The target is an NAD(FAD)-dependent dehydrogenase from Clostridia.

Target sequence: MGEARHLTCIVCPKGCSIEALIENGQIKEIKGNKCKRGAEYARMECMDPRRILTTTVRVYGGEAPLTSVKTDKPLPKGKIMDCMKYLNQVRLTAPVAVGDIVVENILDTGVNIIVTKKVDTAC

Starting nanobody, numbered sequentially along the chain: QVQLVESGGGLVQAGGSLRLSCAASGSGARADTMGWYRQAPGKQRELVAAINSFGETNYADSVKGRFTISRGNAKNTVYLQMNSLSVEDTAVYYCAASNNNFDLSSVREPYFRYWGQGTQVTVSS

Here is the predicted structure of the unmutated complex.
Amino acid sequence: MGEARHLTCIVCPKGCSIEALIENGQIKEIKGNKCKRGAEYARMECMDPRRILTTTVRVYGGEAPLTSVKTDKPLPKGKIMDCMKYLNQVRLTAPVAVGDIVVENILDTGVNIIVTKKVDTAC
Amino acid sequence: QVQLVESGGGLVQAGGSLRLSCAASGSGARADTMGWYRQAPGKQRELVAAINSFGETNYADSVKGRFTISRGNAKNTVYLQMNSLSVEDTAVYYCAASNNNFDLSSVREPYFRYWGQGTQVTVSS
Repeated sequence: MGEARHLTCIVCPKGCSIEALIENGQIKEIKGNKCKRGAEYARMECMDPRRILTTTVRVYGGEAPLTSVKTDKPLPKGKIMDCMKYLNQVRLTAPVAVGDIVVENILDTGVNIIVTKKVDTAC
Repeated sequence: QVQLVESGGGLVQAGGSLRLSCAASGSGARADTMGWYRQAPGKQRELVAAINSFGETNYADSVKGRFTISRGNAKNTVYLQMNSLSVEDTAVYYCAASNNNFDLSSVREPYFRYWGQGTQVTVSS
């Protein structure tokens, strides 16, 4: 019928033990939080967990064969594997500069992939 | 915001040829990888051919030697030359594009974000 999920709140050093009761894909109750921010954290983590993704992408014609990239904001956790598969298929062309957006709105998540390592053109 | 418009479909007799065209447009449109898919009634959509901005190409085994994918001079247009057509080639053909370059030497099926509405190709015996 319902599902109980147990979380440790990471919003502050208290580390509250929170229980969220979920029924039909909706949160029915949140218990154990000591502040409003803890309740909001639990709701977001249960309903829309998100993570920063950092990885590498291949570079054609560069001084190095790879550059490093990251998401410009947290990516839906359920999309991480698909985004890794997407990025494994991509080849950039040197030069690449820190801050360059190399994938816009990856997989319709609203999240961009940006370069974190400069790679100059090979001689 | 890439819009894709296919053309060149139609009815052709077995053994004949057709050339499909697809034009990419839109504000700031960049279609670094483009390809063609097809879907026959009752079957899954399948990749026919893809081409990236480096000129690397990838073909389905069933069309190798008969179909050729190429890009126009402005690189916003992709063509599919289809020769030696048979009734098994009957399908709706879809143009697809991505804003990213994919490594077609190692990737069997690129991930495409943009799709055309399709053009019917019918091969009669």

All structures and shifts in binding described here are computed predictions, not measurements.

What happens to binding when the nanobody carries S106G? It is predicted to stay about level. S106, in the binder's CDR3 loop, only grazes target R58, and glycine makes no lasting contact, so there seems little to lose. The starting design remains the template, the best design so far on which each change is made.

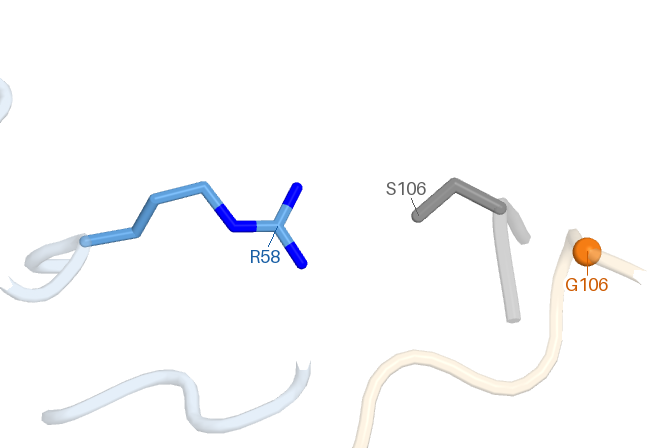
S106G beside target R58, with the old side chain in gray, the new one in orange and the target in blue. In every panel, a dashed line is a polar contact in that particular model; only those that persist from model to model count as bonds in the text.

How does N100V affect engagement of the target? The prediction is weaker engagement. N100, in CDR3, hydrogen-bonds to target Y86 and the backbone of target V102, and rests against Y86 and V90. Valine's side chain cannot form those bonds, which may be why this design cannot be placed reliably on the target.

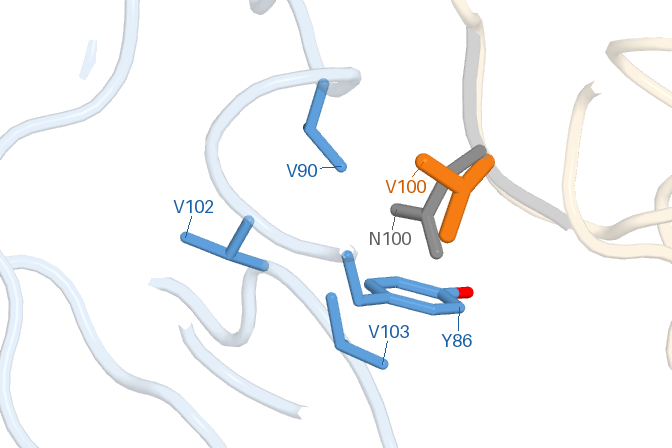
N100V with target Y86, V90, V102 and V103.

Is it true that F102R and the template bind about equally? No, the variant is predicted to bind far worse. The binder's F102, also in CDR3, lays its ring against target Y86, Q89 and V90. Arginine brings a flexible, charged chain to this largely nonpolar patch, a likely mismatch, and no convincing bound arrangement emerges.

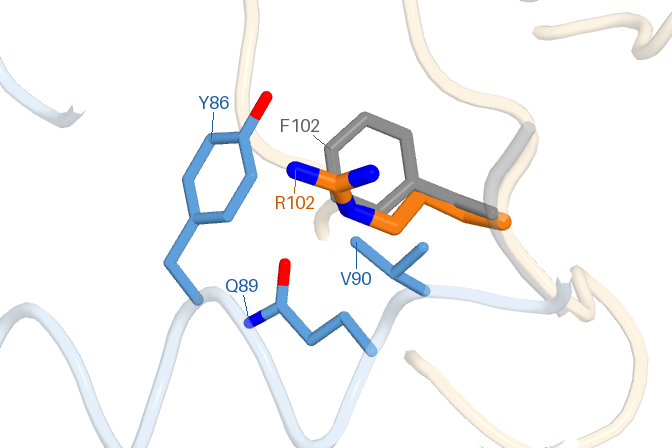
F102R laid onto the earlier design's pose, with target Y86, Q89 and V90.

What does R113E do to binding? Predicted binding deteriorates sharply. R113, near the end of CDR3, forms a salt bridge with target D108, hydrogen-bonds to the backbone of target E104 and leans on target N105. The variant's placement is uncertain, but a shorter, negative side chain would plausibly turn attraction to D108 into repulsion.

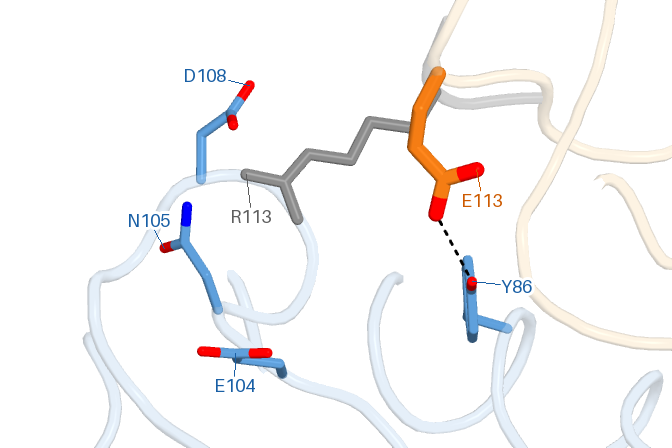
R113E with target Y86, E104, N105 and D108.

What would you expect from D103Y? Engagement is computed to weaken. The binder's D103, in CDR3, pairs its charge with target R58 and R91, while its backbone hydrogen-bonds to that of target Q89. Bulky, neutral tyrosine cannot replace those salt bridges, which may explain why no clear binding position is found.

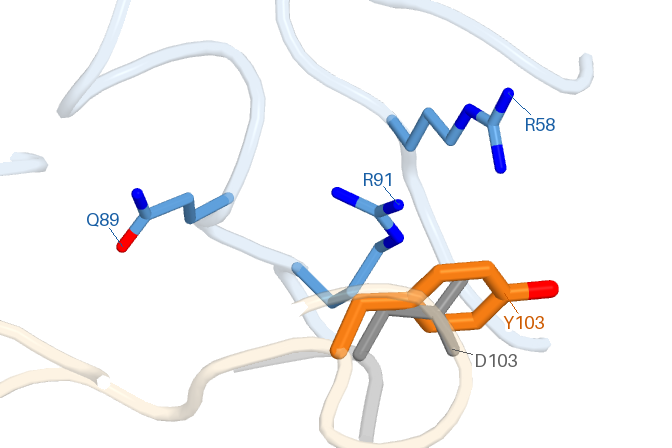
D103Y with target R58, Q89 and R91.

Does N100H bind about as well as the template? No, its modelled binding is far worse, with no dependable fit to inspect. Histidine can form hydrogen bonds, but its larger ring probably cannot reproduce asparagine's links to target Y86 and the target backbone at V102. Polarity alone seems insufficient here.

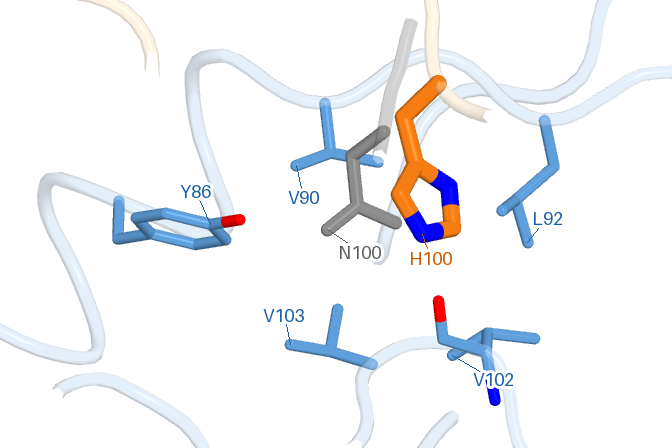
N100H with target Y86, V90, L92, V102 and V103.

How does binding respond to F102G? It is predicted to fall steeply. Glycine removes the whole side chain that covers target Y86, Q89 and V90, and the nanobody no longer has a well-defined seat. Lost nonpolar contact is a likely cause, and a floppier loop could add to it.

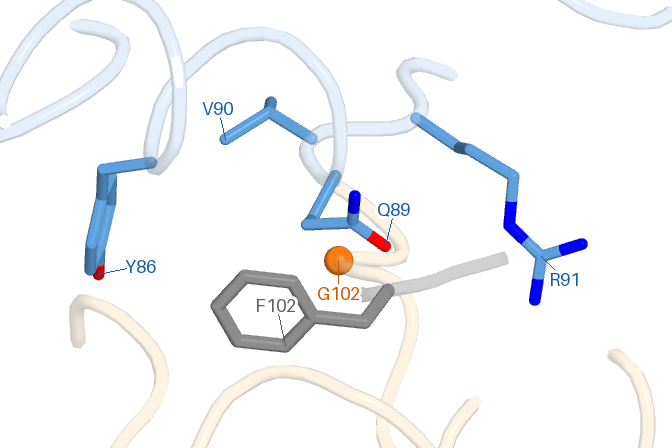
F102G with target Y86, Q89, V90 and R91.

What does R108E mean for engagement? The prediction is stronger engagement, and this design becomes the template. The binder's R108, in CDR3, has no consistent contact with the target, whereas glutamate settles against target Q89. Meanwhile, binder V107 leaves Q89, and binder D103 sits less snugly against target R91 but keeps the salt bridge. The new contact may help, as may reversing a positive charge in the neighborhood of target K85, though no salt bridge to that lysine appears.

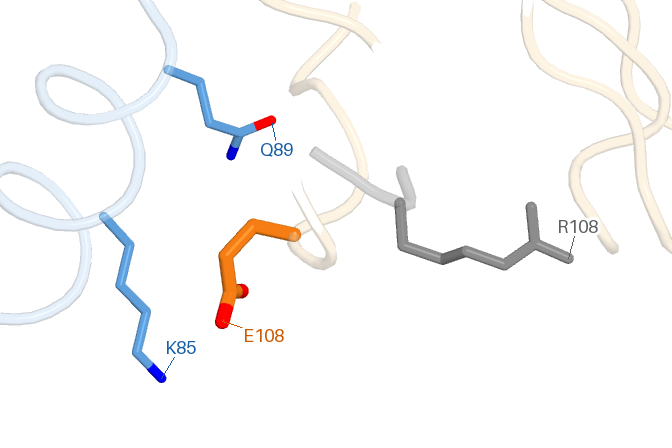
R108E with target K85 and Q89, the old binder laid onto the new pose.

Is F102M an even match for this new template? No, it is expected to bind worse. Methionine touches target Y86, Q89 and V90, just as phenylalanine does. Elsewhere, binder V107 returns to Q89, and binder Y111 gains a backbone hydrogen bond to Q89 while losing its bond to target D108. With the partners at position 102 unchanged, the contacts offer no clear explanation, though a rigid, flat ring may simply fit better.

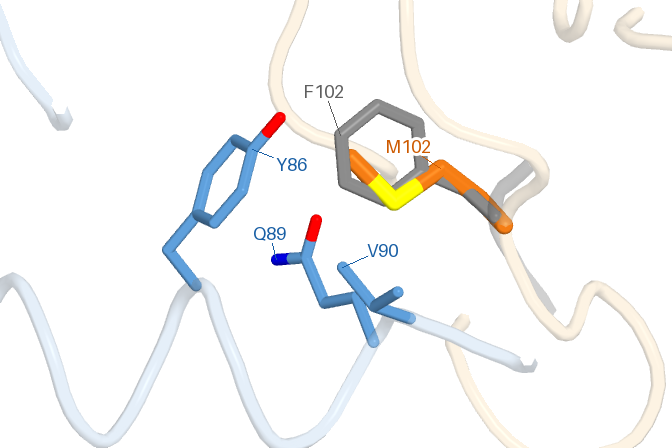
F102M with target Y86, Q89 and V90.

What happens when the binder carries D103N? Predicted binding declines. Asparagine keeps the backbone hydrogen bond with target Q89 and lies against target R91, but the salt bridges to R58 and R91 are gone. Because the shape hardly differs, this points to the negative charge as the useful feature, consistent with the tyrosine result.

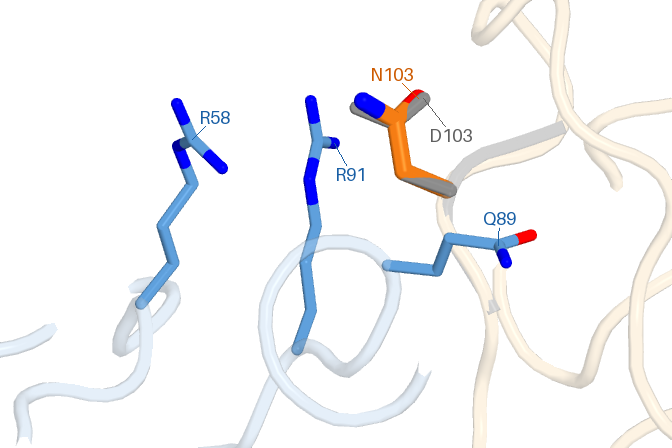
D103N with target R58, Q89 and R91.

What is the consequence of P110E? Computed engagement strengthens, and the change joins R108E in the template. P110, in CDR3, only brushes target Q89. The glutamate sits near target D82, a like charge that should be unfavorable and does not explain the gain. Binder S106 and Y111 now both rest against Q89, while Y111 gives up its contact with target L107 and its hydrogen bond to target D108. Removing a rigid proline may let the loop settle better.

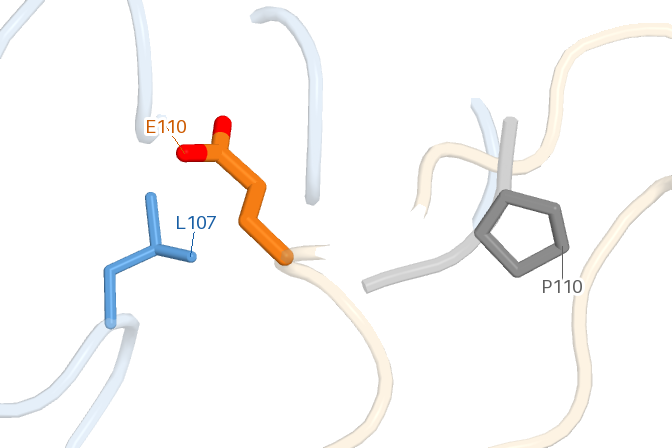
P110E with target L107, the old binder laid onto the new pose.

With both glutamates in place, does N100V bind about as well as the template? No, it is again predicted to bind worse. This time valine can be placed, touching target V90 and V103. It loses asparagine's hydrogen bonds to target Y86 and V102, and binder S106 slips off target Q89. Nonpolar contact apparently does not repay the lost bonds.

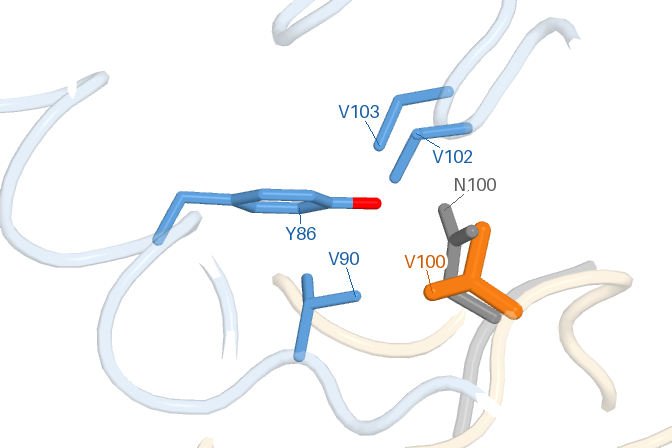
N100V with target Y86, V90, V102 and V103.

What becomes of binding with D32Y? It drops a long way in the prediction. The binder's D32, in CDR1, has no stable contact with the target, and the tyrosine variant yields no trustworthy complex. The contacts do not explain this, although an indirect effect on loop shape is possible.

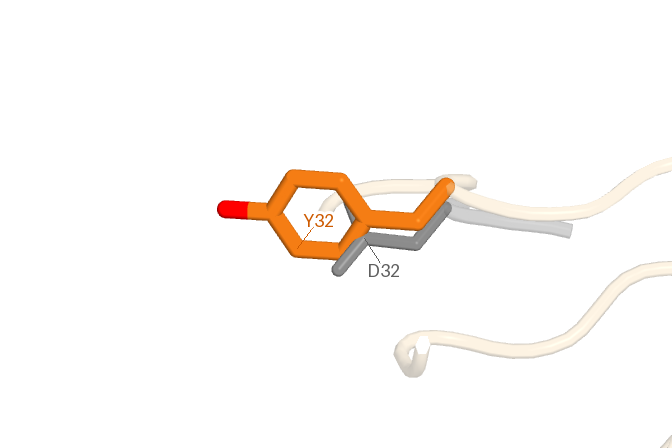
D32Y, with no target residue close enough to be drawn.

How does engagement fare with F102W? It is predicted to be much weaker. Tryptophan is aromatic, like the phenylalanine lying against target Y86, Q89 and V90, yet this design finds no secure position. Its double ring is probably too large for the space.

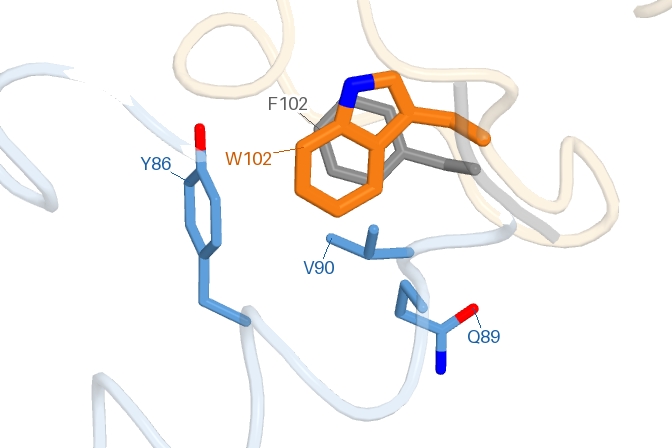
F102W with target Y86, Q89 and V90.

Do Y111I and the template bind about equally? No, the variant's computed binding is far worse. In the template, Y111 of CDR3 nestles against target Y86 and Q89. Shorter, branched isoleucine probably cannot cover that stretch of helix as a ring does, and where the variant sits is unclear.

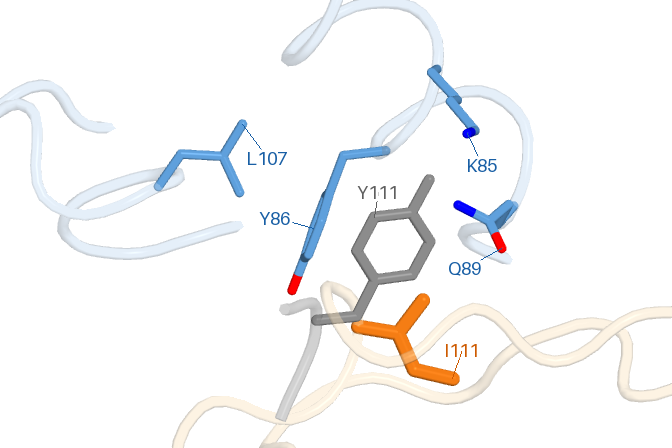
Y111I with target K85, Y86, Q89 and L107.

The best design overall is R108E/P110E, predicted to bind far better than the starting nanobody, with moderate confidence in its modelled interface.

Final sequence: QVQLVESGGGLVQAGGSLRLSCAASGSGARADTMGWYRQAPGKQRELVAAINSFGETNYADSVKGRFTISRGNAKNTVYLQMNSLSVEDTAVYYCAASNNNFDLSSVEEEYFRYWGQGTQVTVSS

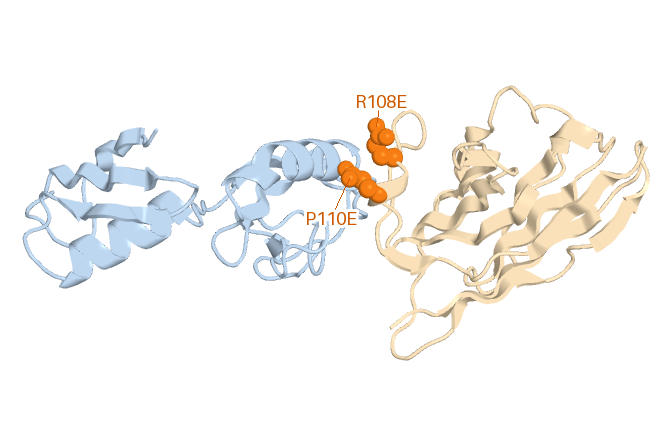
The whole final complex, with the target in pale blue, the binder in pale orange and the R108E/P110E side chains as orange spheres.

For this target, the predictions favor a CDR3 that covers the helical patch at Y86 and Q89 with aromatic rings and anchors itself to the neighboring loops through polar contacts. On the binder, that means phenylalanine at 102, tyrosine at 111 and asparagine at 100 for its hydrogen bonds. It also means a negative charge at 103 facing target R91, and arginine at 113 facing target D108. Binder F54, in CDR2, lies against target Y60 and R91, though its importance is untested.

The predicted gains come from glutamate at binder positions 108 and 110, where the original residues hardly meet the target, and may reflect loop shape as much as direct contact. The predictions argue against replacing the ring at binder 102 with something smaller, larger, more flexible or charged, putting valine or histidine at 100 or isoleucine at 111, and breaking the charge pairs at 103 and 113. They also disfavor tyrosine at binder 32, a reminder that a residue without target contacts is not always free to change.